Engineer: The target is a bacterial Activator of Hsp90 ATPase homologue 1/2-like C-terminal domain-containing protein: MNEYVQGKDVRVQVTVGAPVERAFQVFTEQAHRWWPAPYRIGAGGERTDLVIEPKPGGRWYEVTDDGAECAWGTVLEWDAPHHLALSWAITPAFRPETDGAKASRVDVAFTADGPNRTVVTLVHSGLERHGSGWEQARDALAADGAWPGVLGSYAAVTDAV

The starting design is a 63-residue minibinder: DEFEEKREFFFEKIKETIEYYREQLEEYGSNPRSRRRFLRSFRHQLRFFLFLFYQFFLKKIRR

Where does it sit?

Analyst: The binder's first helix lies along the target's R33 to P38. Its second runs past the target helix bearing G149, S153, A156 and D159, and reaches Y39 and D144. All structures and effects on binding here are computed, not measured.

Engineer: The first mutant combines Y21V and S34I. Binder Y21 hydrogen-bonds to target S153, and binder S34 to the backbone of target A156 and A160. Which way does predicted binding move?

Analyst: Sharply downward, with no reliable pose. Both hydroxyls go, and branched isoleucine may crowd the target helix, but either substitution could be responsible.

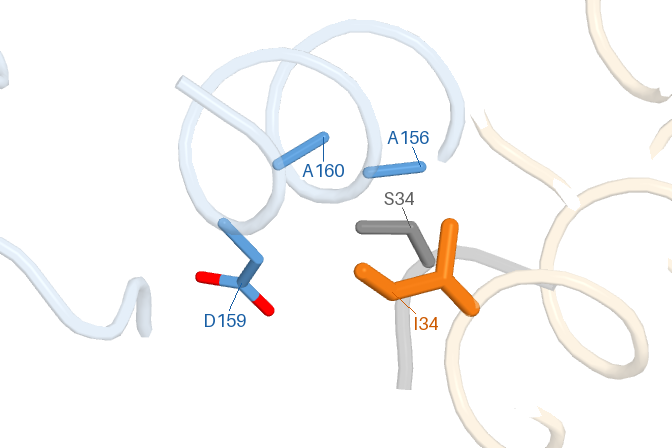
S34I near target A156, D159 and A160, with the old side chain gray, the new one orange and target residues blue. Here and below, any dashes link polar atoms that lie close in one sampled model; only those that persist from model to model count as bonds in the text.

Engineer: Binder Q24 hydrogen-bonds to the backbone of target R33, and binder H44 rests against target D144. With Q24L and H44A, is affinity predicted to rise or fall?

Analyst: Neither, so the starting design stays. L24 only grazes target R33, while A44 still meets target D144. Other contacts shift, including a new salt bridge from binder E16 to target R40. Either the original side chains matter little or the changes offset each other.

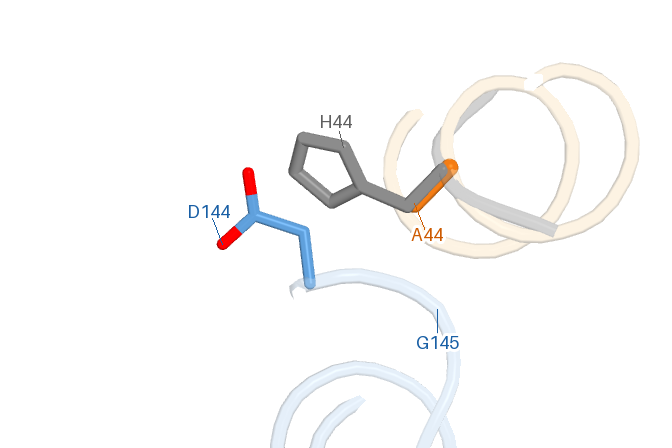
H44A beside target D144 and G145.

Engineer: Say we make Q24R and S41R, replacing that same glutamine and a serine that hydrogen-bonds to the backbone of target G149. Predicted gain, loss or no real change?

Analyst: A large loss, and no convincing placement. Position 41 lies close to the target helix, probably too close for arginine, and R24 might repel target R33. Their effects can't be separated.

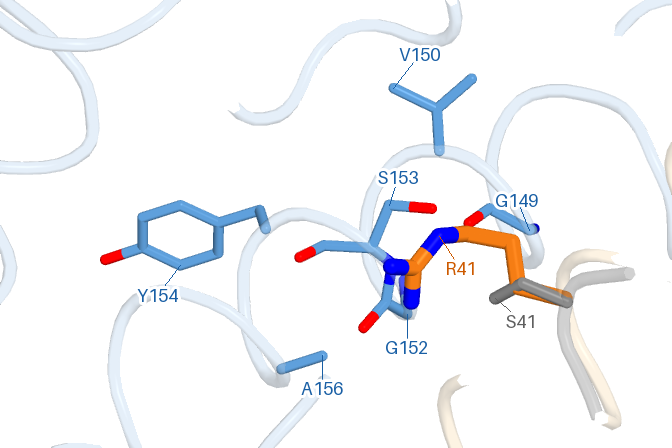
S41R laid onto the earlier design's pose, among target G149, G152 and S153.

Engineer: Binder Y28 hydrogen-bonds to target R33 and packs against V157 and A160. The binder's own R33 forms a salt bridge with target D159. Do Y28V and R33K strengthen or weaken the modelled complex?

Analyst: They weaken it greatly, leaving the pose uncertain. Lysine keeps the positive charge, whereas valine gives up both ring and hydroxyl, so I suspect Y28V, though this pair can't establish that.

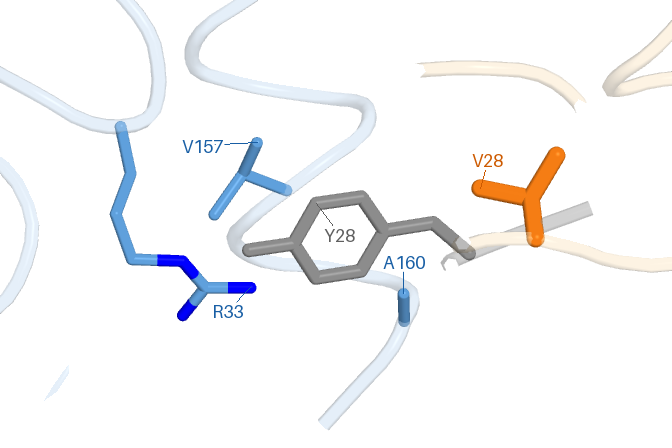
Y28V near target R33, V157 and A160.

Engineer: Binder E27 pairs with the charge of target R33, and binder F38 lies against target S153 and A156. True or false: E27D with F38W weakens predicted binding.

Analyst: True, severely, and no dependable pose emerges. Aspartate may fall short of the arginine, tryptophan may be too large against the helix, or both.

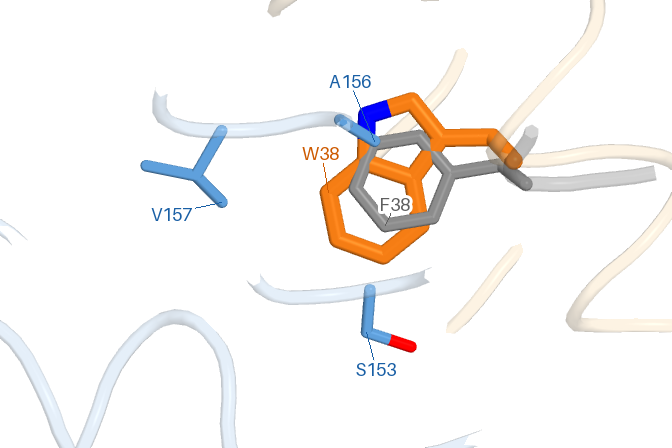
F38W beside target S153, A156 and V157.

Engineer: Take Y28D alone, replacing the tyrosine that spans target R33, V157 and A160. What is the predicted direction?

Analyst: Steeply downward, without a trustworthy pose. Aspartate could in principle pair with arginine, but it is short and charged, probably a poor cover for the target's nonpolar valine and alanine.

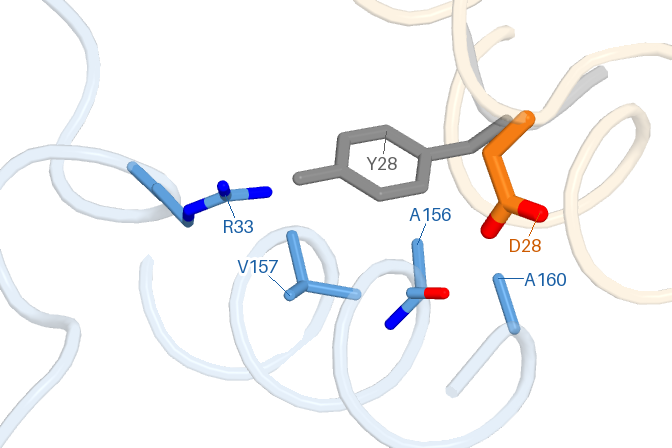
Y28D laid onto the earlier design's pose, near target R33, V157 and A160.

Engineer: Next are Y20F and S41A. Binder Y20 hydrogen-bonds to the backbone of target R33 and W34 and packs along P36 to P38. Binder S41 bonds to target G149. Does the mutant gain or lose predicted affinity?

Analyst: It gains, and becomes the best design so far. F20 lies against target W35, P36 and A37, and A41 just brushes G149. Binder E16 picks up a salt bridge to target R40, while binder Y21 loses its bond to target S153. Burying a hydroxyl costs its interactions with water, so these hydrogen bonds may not have repaid that cost. Neither substitution can take sole credit.

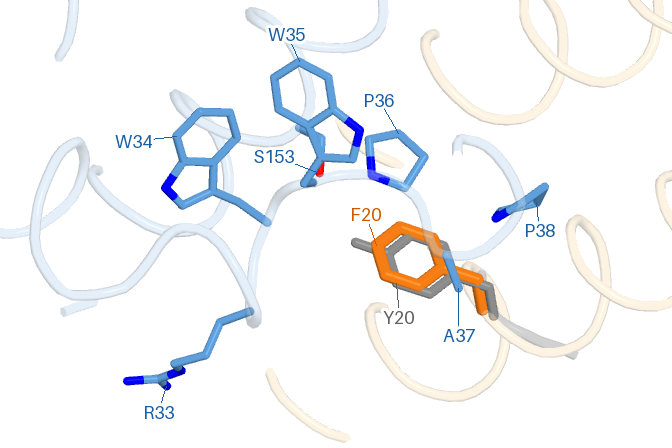
Y20F beside target W35, P36 and A37.

Engineer: Suppose we add K13Q and E16Y. Both binder residues touch target P38, with K13 also bonding to its backbone and E16 pairing with target R40. Gain, loss or little change in the prediction?

Analyst: A heavy loss. Q13 hardly reaches target P38, and Y16 packs there without the salt bridge. Losing lysine's backbone bond or introducing a bulky ring could each explain it.

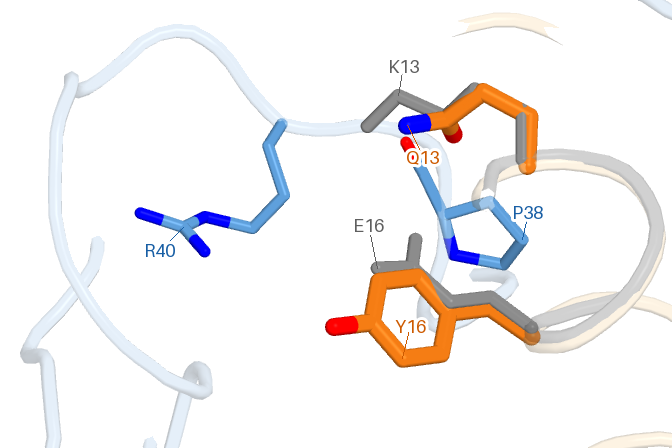
K13Q and E16Y near target P38 and R40.

Engineer: What about E16Q with F20S? That replaces the glutamate at target P38 and R40, and the ring on target W35 to A37. Is the modelled complex stronger or weaker?

Analyst: Much weaker. Q16 keeps the proline contact but not the salt bridge, and S20 scarcely touches target A37. Uncovering the nonpolar surface beneath the ring seems the likelier cause.

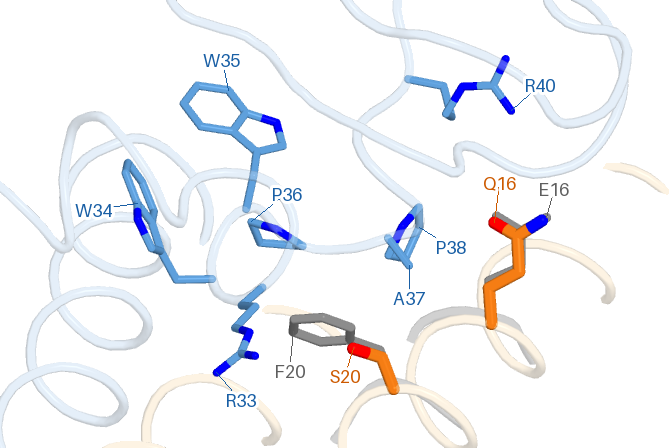
E16Q and F20S along target W35 to P38 and R40.

Engineer: Binder Y21 now only skims target P36 and S153, while binder F49 sits against target P38 and Y39. True or false: Y21Q with F49W lowers predicted affinity.

Analyst: True, it drops. Q21 makes no lasting target contact, and W49 keeps the same partners. Contacts elsewhere rearrange, with binder Q45 bonding to target S153 and binder E16 losing target R40. The interface may have shifted, but the contacts don't single out a cause.

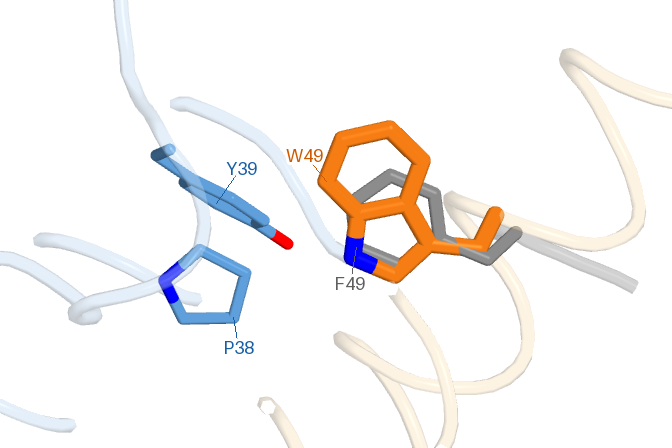
F49W against target P38 and Y39.

Engineer: Now F38L, where the binder's phenylalanine touches target S153 and A156. Which way does modelled binding go?

Analyst: Upward, making this the best design so far, with Y20F and S41A retained. L38 packs against target A156 alone, and binder S34 loses its bond to target A160. Lost contacts don't explain a gain, but a smaller hydrophobic side chain may fit more comfortably against this helix.

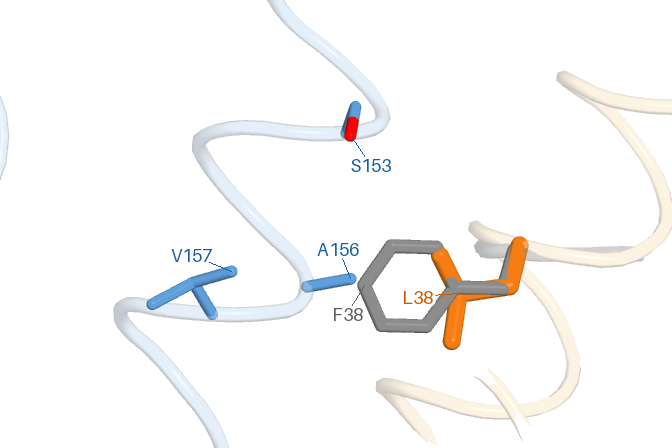
F38L near target S153, A156 and V157.

Engineer: Binder R37 bonds to the backbone of target T15, lies across A155 and A156, and forms a salt bridge with D159. Does R37S gain or lose predicted affinity?

Analyst: It loses affinity. S37 keeps only the contact with target A156. Arginine's long stem and charged tip apparently let it pack on the helix while also reaching the neighboring strand, which serine cannot do.

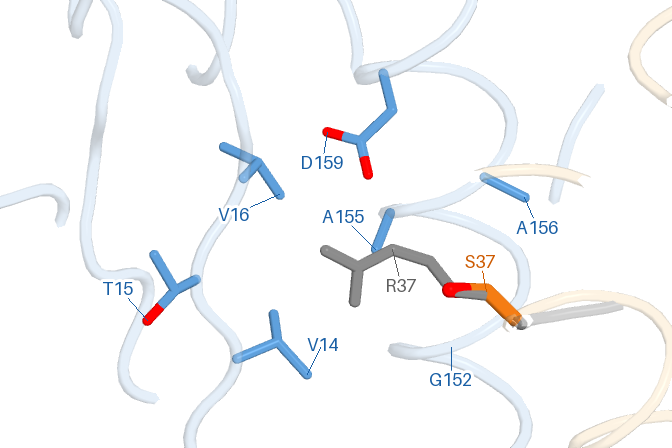
R37S near target T15, A155, A156 and D159.

Engineer: Say we try F10Y, at a binder position with no consistent target contact. Predicted gain, loss or no real change?

Analyst: No real change, and it isn't kept. Y10 also stays clear of the target, so its hydroxyl presumably has nothing to offer the interface. Binder Q45 gains a bond to the backbone of target G145, without evident benefit.

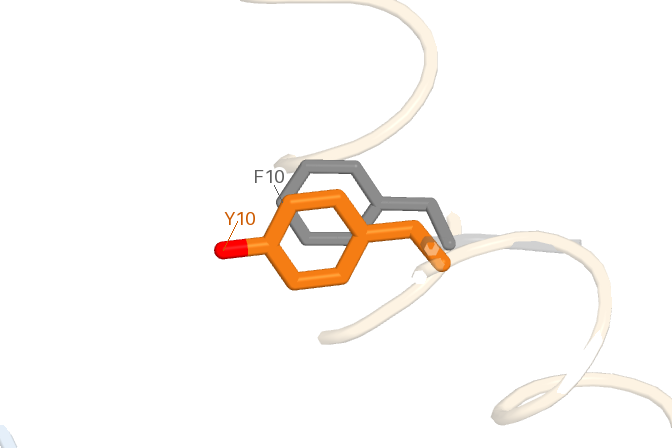
F10Y, with no target residue close enough to draw.

Engineer: Consider Q24R with Y28T. Both original residues hydrogen-bond to target R33, and the tyrosine also covers target V157 and A160. Do they strengthen or weaken the predicted complex?

Analyst: They weaken it drastically, and its arrangement is uncertain. Threonine probably can't span the tyrosine's contacts, and arginine brings positive charge toward target R33. Either could be enough.

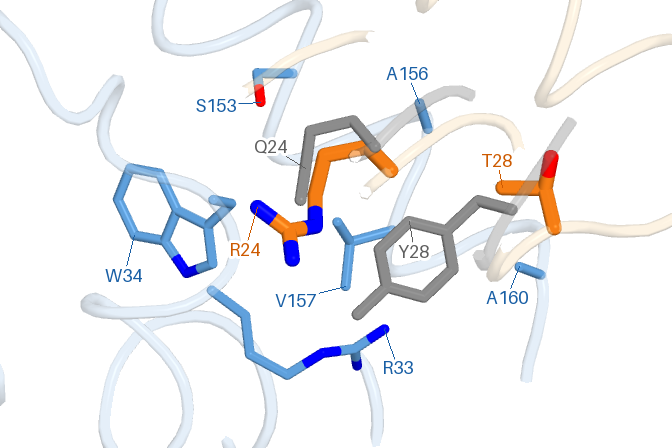
Q24R and Y28T around target R33, V157 and A160.

Engineer: True or false: Y28V by itself, replacing that tyrosine between target R33, V157 and A160, makes a weaker predicted binder.

Analyst: True, far weaker. V28 touches only target A160. This isolates a substitution seen earlier with R33K, and suggests that nonpolar character is not enough here. The position seems to need tyrosine's reach, perhaps its hydroxyl too.

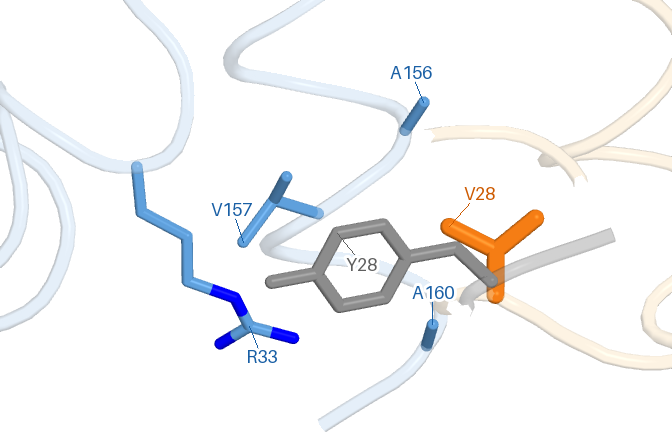
Y28V by target R33, A156, V157 and A160.

Engineer: Binder S34 and L38 both touch target A156, and the serine bonds to its backbone. With S34W and L38Y, where does predicted binding head?

Analyst: Far downward, with no credible pose. Large rings at closely packed positions probably hold the helices apart. That fits the earlier mutants containing S34I and F38W, though none isolates the added bulk.

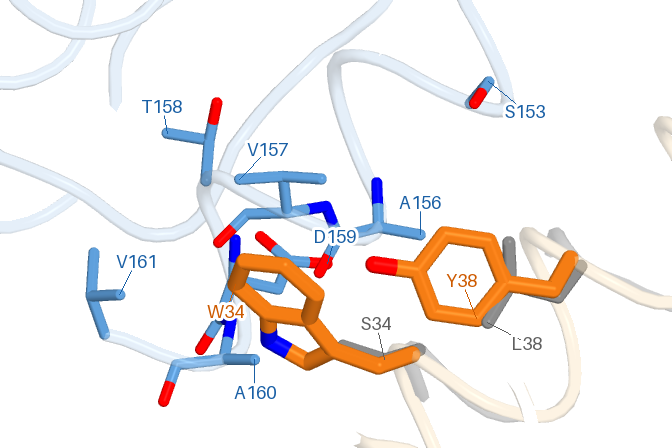
S34W and L38Y laid onto the earlier design's pose, near target S153, A156 and A160.

Engineer: Next come E16Q and H44D. Binder E16 contacts target P38 and R40, and binder H44 contacts target D144. Is predicted affinity gained or lost?

Analyst: Gained, and both substitutions join the best design so far. Q16 stays on target P38 without the salt bridge, and binder K13 is no longer near the positive charge of target R40. D44 rests against target D144 despite their like charges. The contacts don't readily explain the gain or apportion it. It does suggest that F20S drove the earlier loss when paired with E16Q.

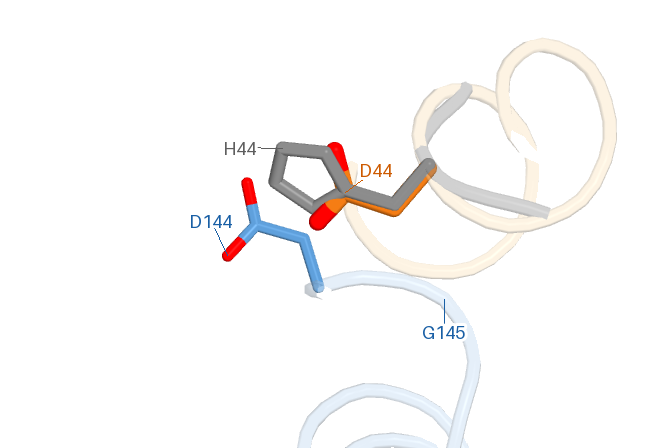
H44D beside target D144 and G145.

Engineer: Suppose we add T17V and S34A. Binder T17 lightly touches target P38, and binder S34 packs and hydrogen-bonds at target A156. Gain, loss or no real change in modelled binding?

Analyst: No real change, so neither is kept. V17 packs against target P38, and A34 stays on A156 without the hydrogen bond. Small size may matter more than the hydroxyl at 34, unless the valine offsets its loss.

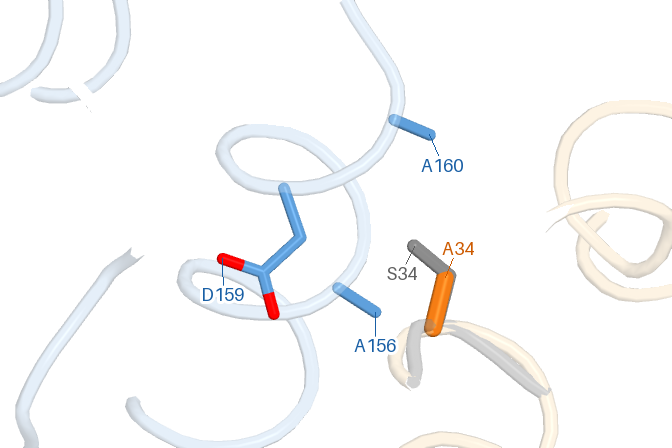
S34A near target A156, D159 and A160.

Engineer: Binder E27 has its salt bridge to target R33, and binder A41 grazes target G149. Do E27D and A41N strengthen or weaken the predicted complex?

Analyst: They weaken it. D27 loses steady contact with the target, while N41 hydrogen-bonds to target S153 and the backbone of G149 and G152. Those bonds evidently don't make up for the lost salt bridge, the cost of burying an amide, or both.

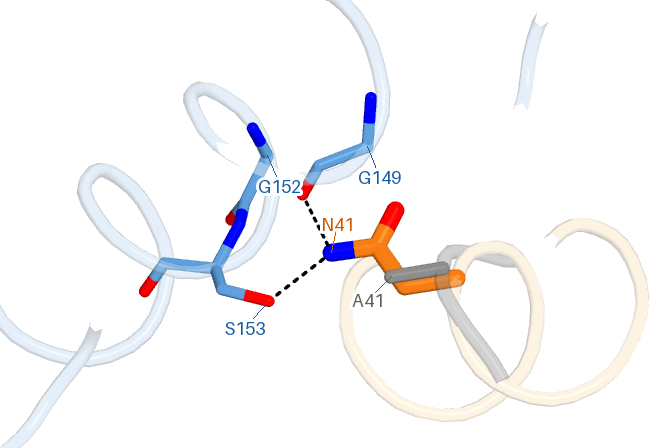
A41N beside target G149, G152 and S153.

Engineer: Which design is best overall?

Analyst: The one carrying E16Q, Y20F, F38L, S41A and H44D. It is predicted to bind far better than the start, with a confidently modelled interface: DEFEEKREFFFEKIKQTIEFYREQLEEYGSNPRSRRRLLRAFRDQLRFFLFLFYQFFLKKIRR

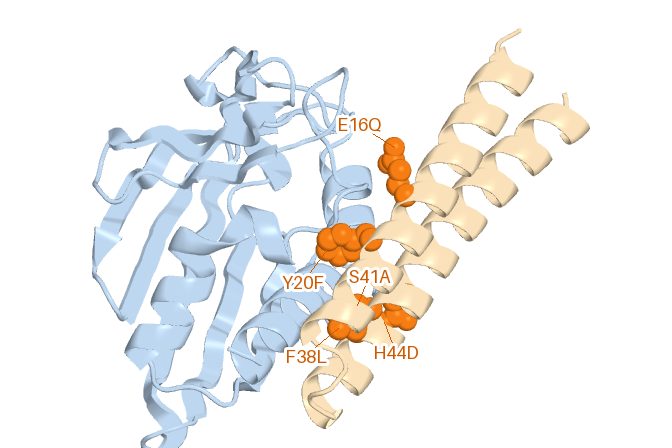
The final complex, with the target pale blue, the binder pale orange and the side chains that differ from the start as orange spheres.

Engineer: So what does this target want from a binder?

Analyst: The predictions favor tyrosine at binder position 28, spanning target R33, V157 and A160, and arginine at 37, linking target T15 and D159. Against the target helix, they favor leucine over phenylalanine at 38. Single substitutions support all of these.

Paired substitutions give less certain support for phenylalanine at binder position 20 over target W35 to A37, serine or alanine at 34, alanine at 41, glutamate at 27 and lysine at 13. Glutamine at 16 and aspartate at 44 are favored together, for unclear reasons. Binder R33, Q45, F48 and F49 complete the main contacts, though none is varied alone.

The predictions argue against shortening binder residues 20, 27, 28 or 37, and against adding bulk at 34, 38 or 41. Overall, they favor close fit against the target helix over extra hydrogen bonds.